Shaping a minibinder for a DUF2218 protein

The surface this binder covered was a mostly helical patch of a DUF2218 domain-containing protein from Caulobacteraceae, where positively charged arginine and lysine side chains lay among histidines, phenylalanines and a glutamine. The 84-residue minibinder met it with its second and third helices and the loop between them. All structures were computed rather than measured, so every effect on binding is a prediction.

Target sequence: MTPQRPSRPSEEQATMESHARVATDKAARYMIQLAKHWSHKFDVRYDEASAHFPLPLGLCRMTAHADSLDITVEAVDQEGLARLEDVVAKHLDRFAFREGELKYGWTREA

Starting binder: MSREEFRERLRRIVLAILDFWIAILEAIKPIGSARTRRFIKILRESKEAVEEGSIPPEVIAEDLPYLQEDLEEEIERARERLAQ

Structure prediction before any mutation:
């Protein structure tokens, strides 16, 4: 479930987005592990294919495919976005230790 | 049994499992790889988090089936290396 886009929040508070597509055949496993870990602190919503993480720095959304994990992060400014990218990557890397370091390739769309 | 008492018992069980799995990986380490060392680090971090109370033991317990699969893979890789 993605956040609805029909609202017009941009006039009062613009958000910046960043996207990553991580190649892995264990996307759902890593997503679900992260969702369970963050559920004790945050109002995480998830199923077998997608997850929604409302975090203090902003919003993180994930979609798990057979061969990739798609990640979108949103924050209100550049610094928050960079911090959110780092937080998400560091936590996912913990679960993906068998693969070494995941390749995120964050692409920002402001 | 109270929720607090159950959690404390679960904490002890989780810590014992992590200690045992760390010991297995330490025995493998001389013939292991960077993956083996990363795995040890992750288990030690989980142990410290549970010991300090910074994460509920229930959360780590839910990781255990996944971590068990990873451990079985590490054991098999070690057996293959010794057979060569």
């Amino acid at each position: 479930m993605t956040p609805q886009r029909p609202s017009r929040p941009s006039e009062e508070q613009a958000t910046m987005e960043s996207h990553a597509r991580v190649a892995t055949d264990k996307a759902a496993r890593y997503m679900i592990q992260l969702a369970k870990h963050w559920s004790h602190k945050f109002d995480v919503r998830y199923d077998e294919a997608s997850a929604h993480f409302p975090l203090p720095l902003g919003l993180c959304r994930m979609t798990a495919h057979a061969d990739s994990l798609d990640i979108t992060v949103e924050a209100v400014d550049q610094e928050g976005l960079a911090r959110l990218e780092d937080v998400v990557a560091k936590h996912l890397d913990r679960f993906a230790f068998r693969e070494g370091e995941l390749k995120y390739g964050w692409t920002r769309e402001a | 049994m109270s929720r607090e008492e159950f959690r404390e018992r679960l904490r002890r069980i989780v810590l014992a499992i992590l200690d045992f799995w760390i010991a297995i990986l330490e025995a493998i380490k001389p013939i292991g790889s960077a993956r083996t060392r990363r795995f040890i680090k992750i288990l030690r971090e989980s142990k410290e988090a549970v010991e300090e109370g910074s994460i509920p033991p229930e959360v780590i317990a839910e990781d255990l089936p996944y971590l068990q699969e990873d451990l079985e893979e590490e054991i098999e890789r070690a057996r293959e290396r010794l057979a060569q």

Each candidate was made from the best binder so far, the working design, and compared with it.

The predicted consequence of F39M was weakened binding. In the binder's second helix, Phe39 had rested against the target's Phe97. Methionine yielded no reliable model of the complex, so the loss of favorable ring-to-ring packing was only a plausible explanation.

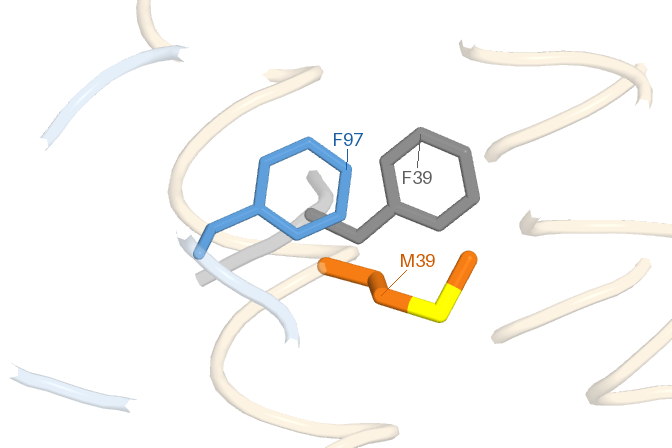
F39M beside target Phe97, with the old side chain in gray, the new one in orange and the target residue in blue. In every panel, a dashed line is a polar contact in that particular model; the text follows the consensus of the predictions, so the two can differ.

F39S was likely a major setback. This candidate could not be placed with confidence either, but a small, polar serine would offer target Phe97 little of the surface that phenylalanine had.

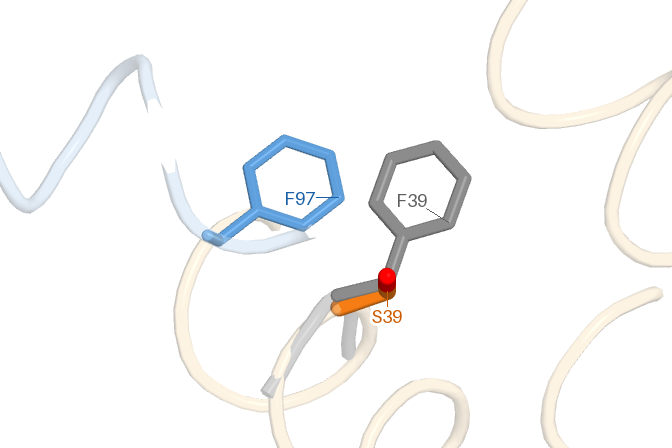
F39S beside target Phe97, with the variant laid onto the earlier design's pose.

Predicted binding after F39V was far worse than that of the working design, again with an uncertain pose. Valine is hydrophobic, as is methionine, which suggested that position 39 needed the size or flat shape of the ring too. Phe39 stayed.

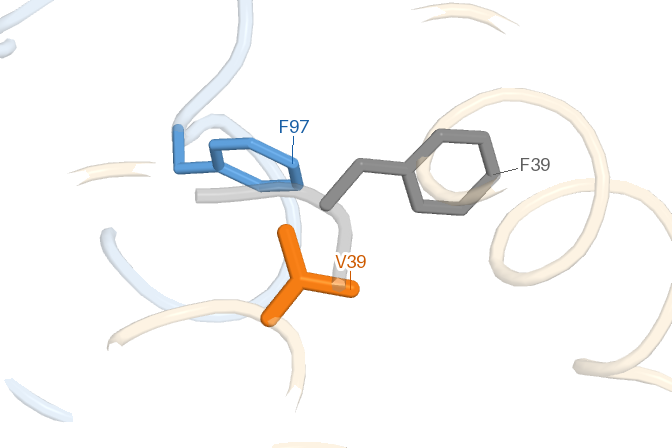
F39V beside target Phe97.

The I42V variant outperformed the working design in predicted binding. On the second helix, both Ile42 and its replacement lay against target Arg94 and Phe97. Trimming a carbon may have eased a tight fit, though the contacts showed no difference. Val42 was carried forward.

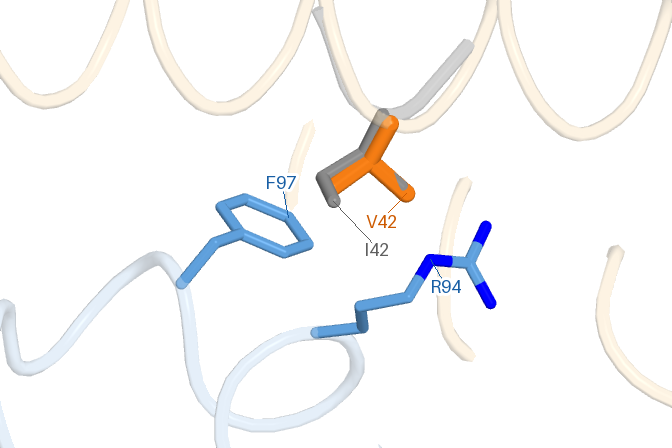
I42V with target Arg94 and Phe97.

Taken on its own, E69W appeared to strongly disfavor binding in the models. Glu69, on the binder's third helix, had only grazed target Arg29. Trading a negative charge for a bulky ring may have suited this positive patch poorly, but no dependable structure emerged to show why.

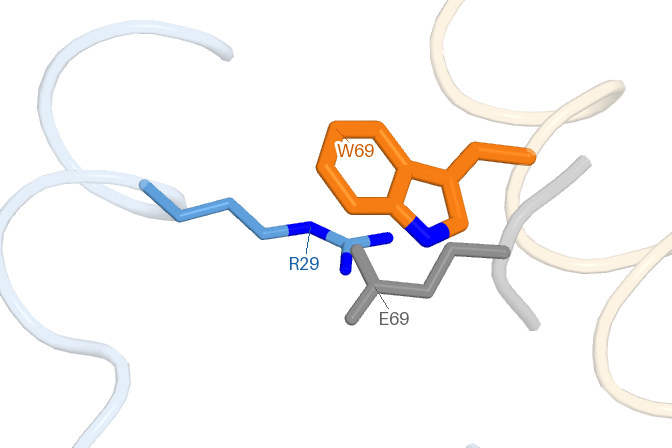
E69W near target Arg29.

The computed consequence of pairing K41A with E62D was strengthened binding. Position 41, on the second helix, made no lasting target contact as lysine or alanine. On the third helix, Glu62 had leaned on target Lys36, and the shorter Asp62 kept that contact while adding a salt bridge, a close pairing of opposite charges. The bridge was an appealing explanation, but neither substitution was tested alone. Both joined the working design.

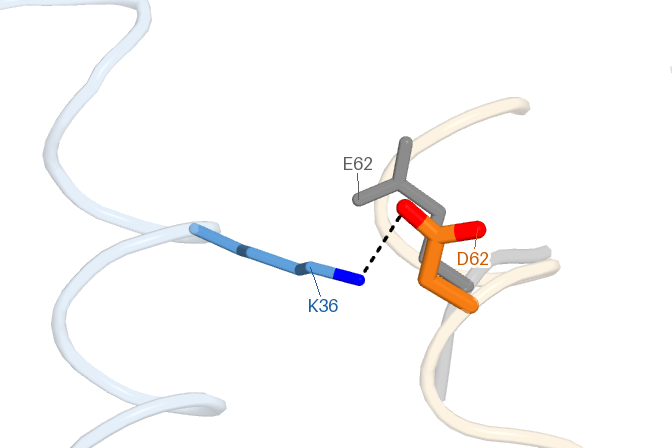
E62D beside target Lys36.

D70N was likely a severe setback. From the third helix, Asp70 had formed salt bridges with target Arg29 and Arg98 while touching Phe97. Asparagine has nearly the same shape without the charge, which pointed to charge as the missing ingredient, although the new pose was unresolved.

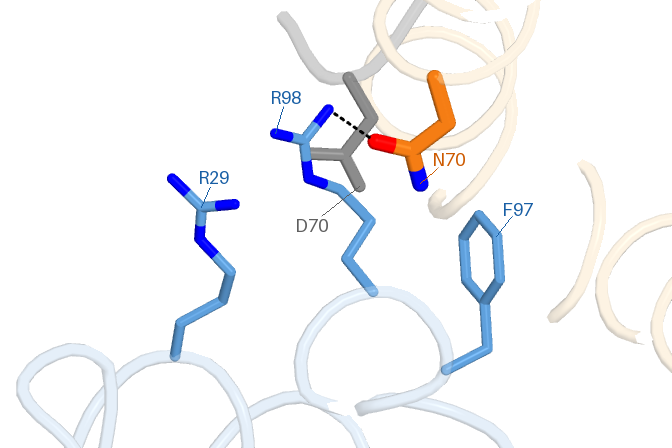
D70N with target Arg29, Phe97 and Arg98.

Modelled binding after L67Y was better than that of the working design. Leucine and tyrosine at this third-helix position both pressed against target Phe97. The partner was unchanged, but a broad aromatic side chain may have fitted it more fully. Tyr67 was kept.

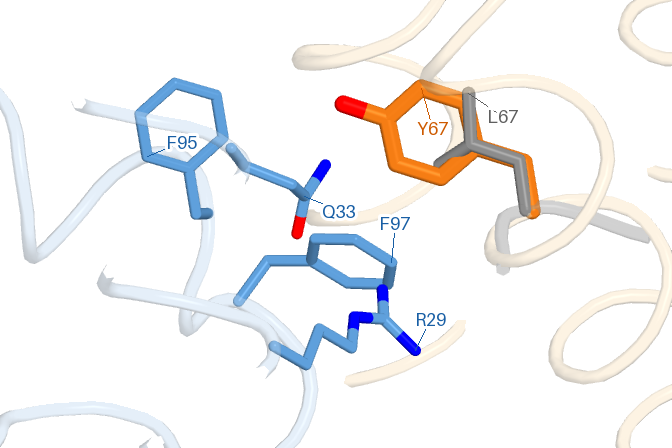
L67Y among target Arg29, Gln33, Phe95 and Phe97.

The V42F variant fell far short of the working design in predicted binding. Val42 by then touched only target Phe97, whereas phenylalanine also reached Arg94 and Phe95. Elsewhere, binder Asp63 gained a contact with target Gln33, and binder Tyr67 a hydrogen bond to it. These additions did not explain the decline; perhaps the ring crowded a space better suited to valine.

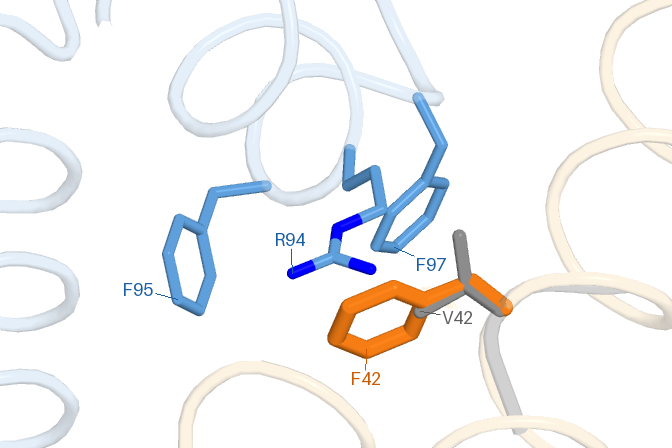
V42F with target Arg94, Phe95 and Phe97.

By itself, D70M was predicted to disfavor binding heavily. Methionine still touched target Phe97 but gave up the aspartate's salt bridges to Arg29 and Arg98. Binder Glu69 picked up a bridge to Arg29, apparently too little to replace an acid at position 70.

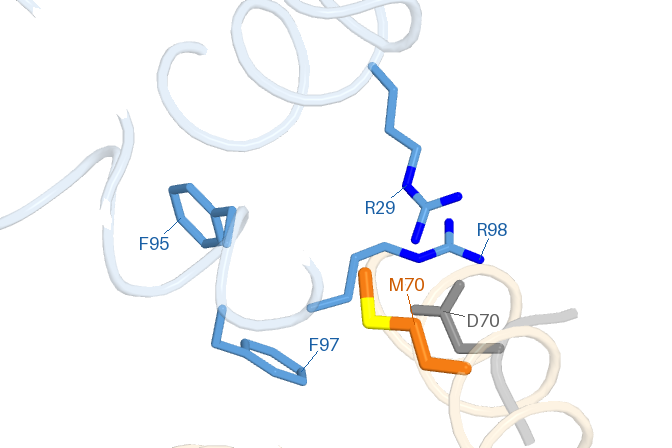
D70M among target Arg29, Phe95, Phe97 and Arg98.

The expected consequence of S54Y with D70E was weakened binding. In the binder's loop, Ser54 had only brushed target His40, while Tyr54 made a backbone hydrogen bond with it. Glu70 retained both arginine bridges and the contact with target Phe97, but binder Ile55 lost touch with target His37. Either the longer acid or the bulkier loop residue could have disturbed the fit.

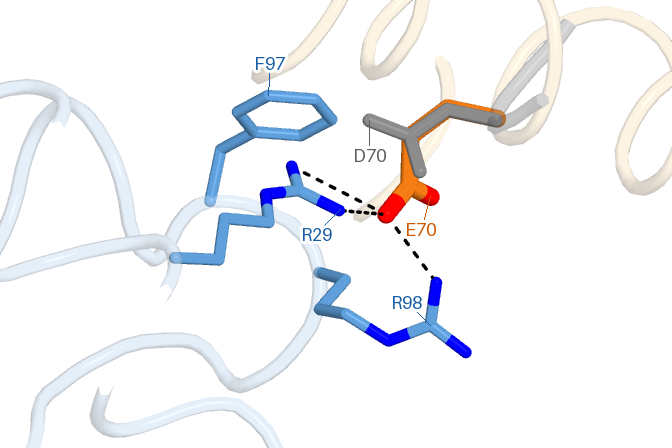
D70E with target Arg29, Phe97 and Arg98.

Y67A was likely a large step backward. Alanine removed the ring that had met target Phe97, and the complex could no longer be modelled reliably. Together with the leucine comparison, this suggested that position 67 had a sizeable space to fill.

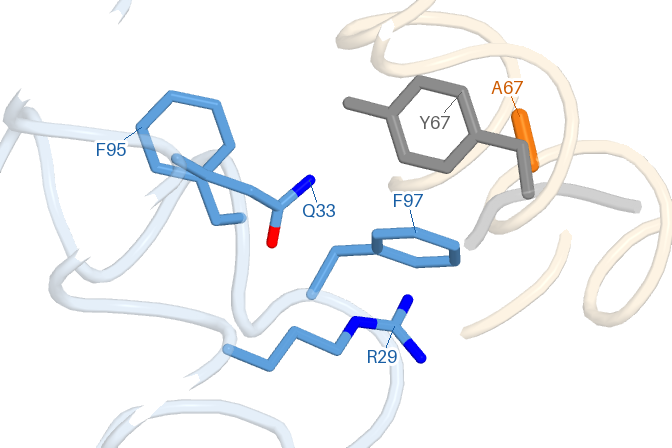
Y67A among target Arg29, Gln33, Phe95 and Phe97.

Predicted binding after I55V was on par with that of the working design. Ile55, in the loop, had lain against target His37 and His40, while valine held no consistent contact. Those contacts therefore seemed dispensable, but with nothing gained, Ile55 remained.

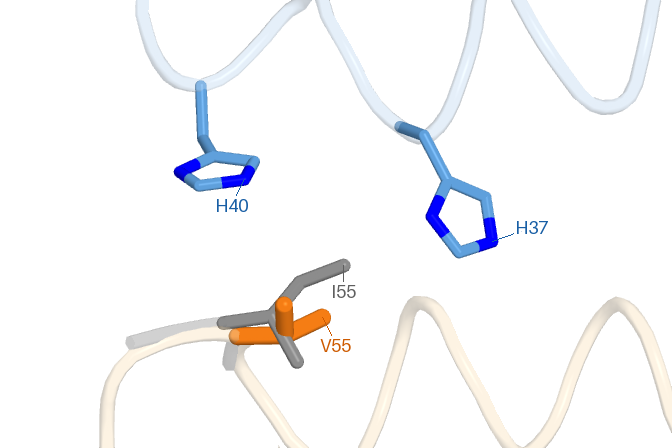
I55V near target His37 and His40.

The V42N variant underperformed the working design in computed binding. Asparagine kept valine's contact with target Phe97 and added a hydrogen bond to the backbone of Arg94, while binder Tyr67 gained one to target Gln33. The new bonds may not have repaid the cost of drawing a polar amide away from water.

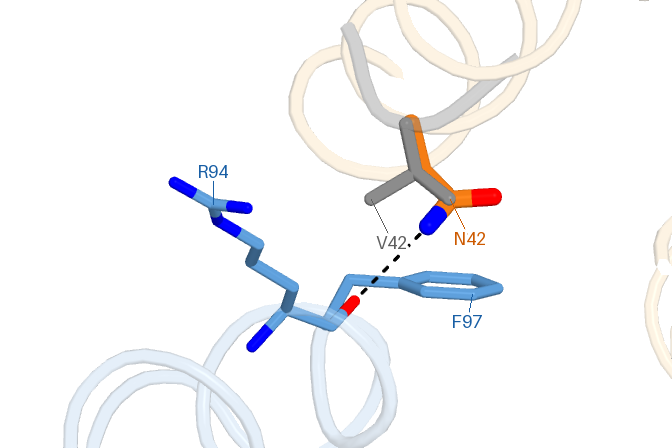
V42N with target Arg94 and Phe97.

Taken together, F39S and S54D appeared to sharply disfavor binding in the models, and the binder adopted a different pose. Ser39 lost the contact with target Phe97. Position 54, once at the fringe of target His40, now made salt bridges to target Lys26 and Arg29. Since F39S had already fared very poorly alone, it could have accounted for the decline, leaving the effect of Asp54 unclear.

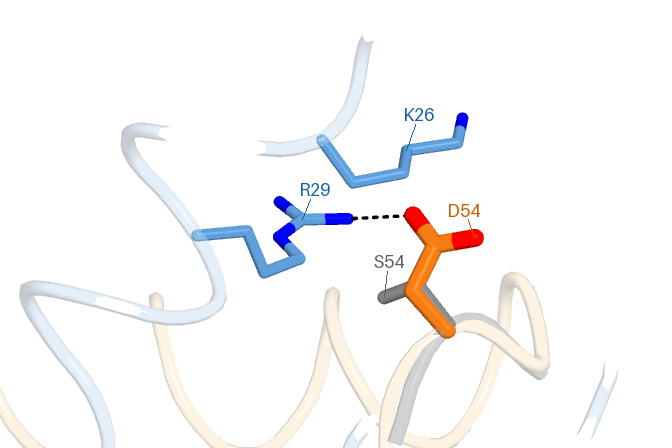
S54D with target Lys26 and Arg29, with the old binder laid onto the new pose.

The predicted consequence of E45D with Y67L was weaker binding. On the second helix, Glu45 had formed a salt bridge with target Arg94, which the shorter aspartate did not maintain. Leu67 still met target Phe97, but it undid an earlier favorable substitution. Both changes may have contributed.

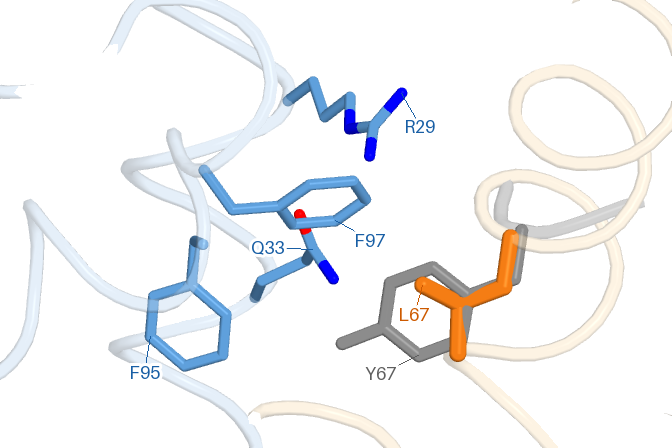
Y67L among target Arg29, Gln33, Phe95 and Phe97.

D62T was likely a wash. Threonine stayed against target Lys36 without the salt bridge, and binder Ile55 slipped off target His37. The bridge thus seemed optional, a reason for caution in crediting it with the gain from K41A and E62D. Asp62 was retained.

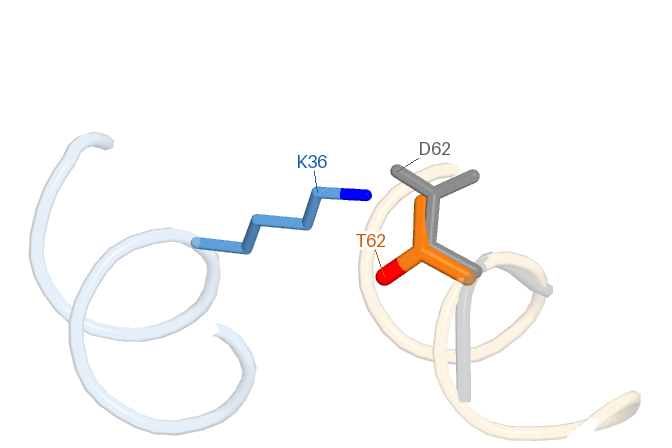
D62T beside target Lys36.

Modelled binding after D63S and E73D, both on the third helix, was far worse than that of the working design. Asp63 had hydrogen-bonded to target Gln33 and His37, whereas serine merely skimmed Gln33 and Phe95. Asp73 preserved the glutamate's salt bridge to target Arg98. Binder Val59 gained a contact with target His40, but the binder lost Ile55's contact with His37 and Asp62's bridge to Lys36. Position 63 looked the likelier cause, though this pair could not establish that.

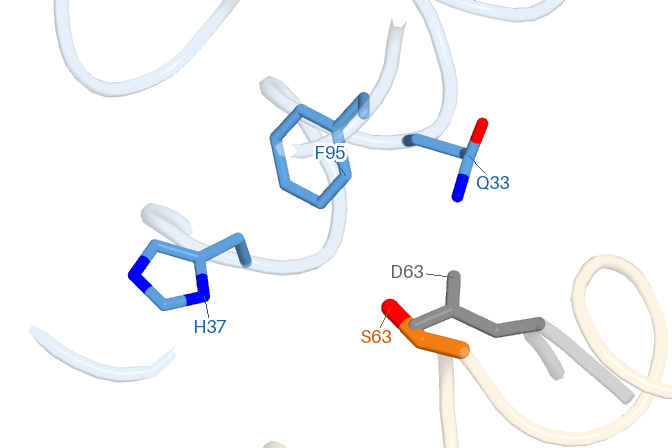
D63S with target Gln33, His37 and Phe95.

The D63V variant greatly underperformed the working design in predicted binding. Valine, whose side chain cannot form hydrogen bonds, sat against target Lys36 instead of Gln33 and His37. Again binder Val59 reached target His40 and binder Ile55 left target His37. With position 63 changed alone, the result supported the idea that the aspartate's polar interactions helped seat the third helix.

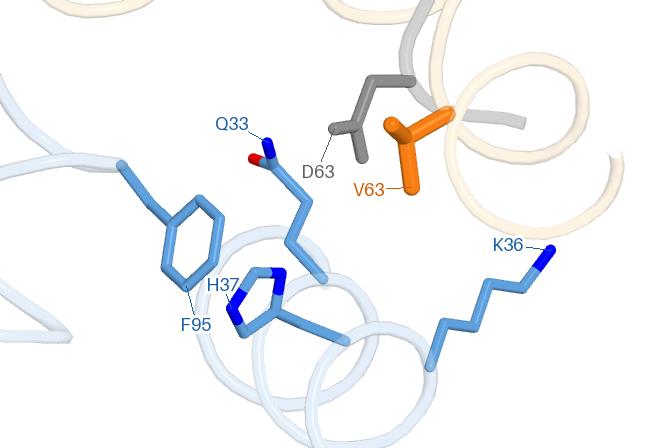
D63V among target Gln33, Lys36, His37 and Phe95.

The best design overall carried K41A, I42V, E62D and L67Y. It was predicted to bind far better than the starting binder, and its interface was modelled with confidence.

Final binder: MSREEFRERLRRIVLAILDFWIAILEAIKPIGSARTRRFIAVLRESKEAVEEGSIPPEVIADDLPYYQEDLEEEIERARERLAQ

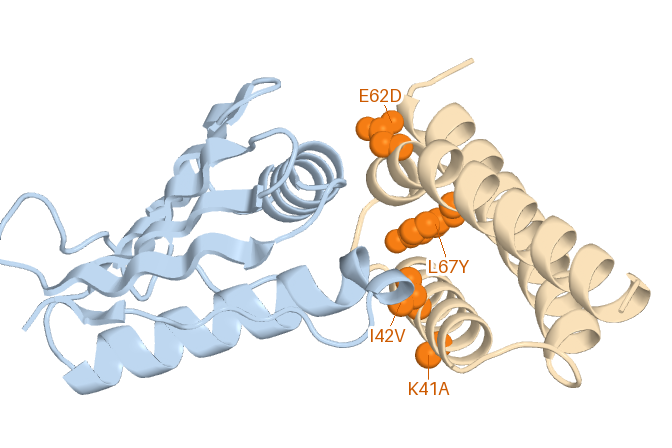
The whole final complex, with the target in pale blue, the binder in pale orange and the side chains that differ from the start as orange spheres.

For this target, the predictions favored a binder that surrounded Phe97 with well-sized side chains: aromatic rings at binder positions 39 and 67, and a small hydrophobic valine at 42. They also favored two binder aspartates, Asp70 to pair with target Arg29 and Arg98, and Asp63 to hydrogen-bond with target Gln33 and His37. Binder Glu45 and Glu73 supplied further bridges to target arginines, though their worth was never isolated. Positions 55 and 62 were more forgiving, accepting valine and threonine respectively.

The changes to avoid, by the same predictions, were removing either ring, putting a bulky or polar side chain at 42, neutralizing Asp63 or Asp70, and placing tryptophan at 69. Extra contacts alone were a poor guide, as several candidates gained them and still fell behind.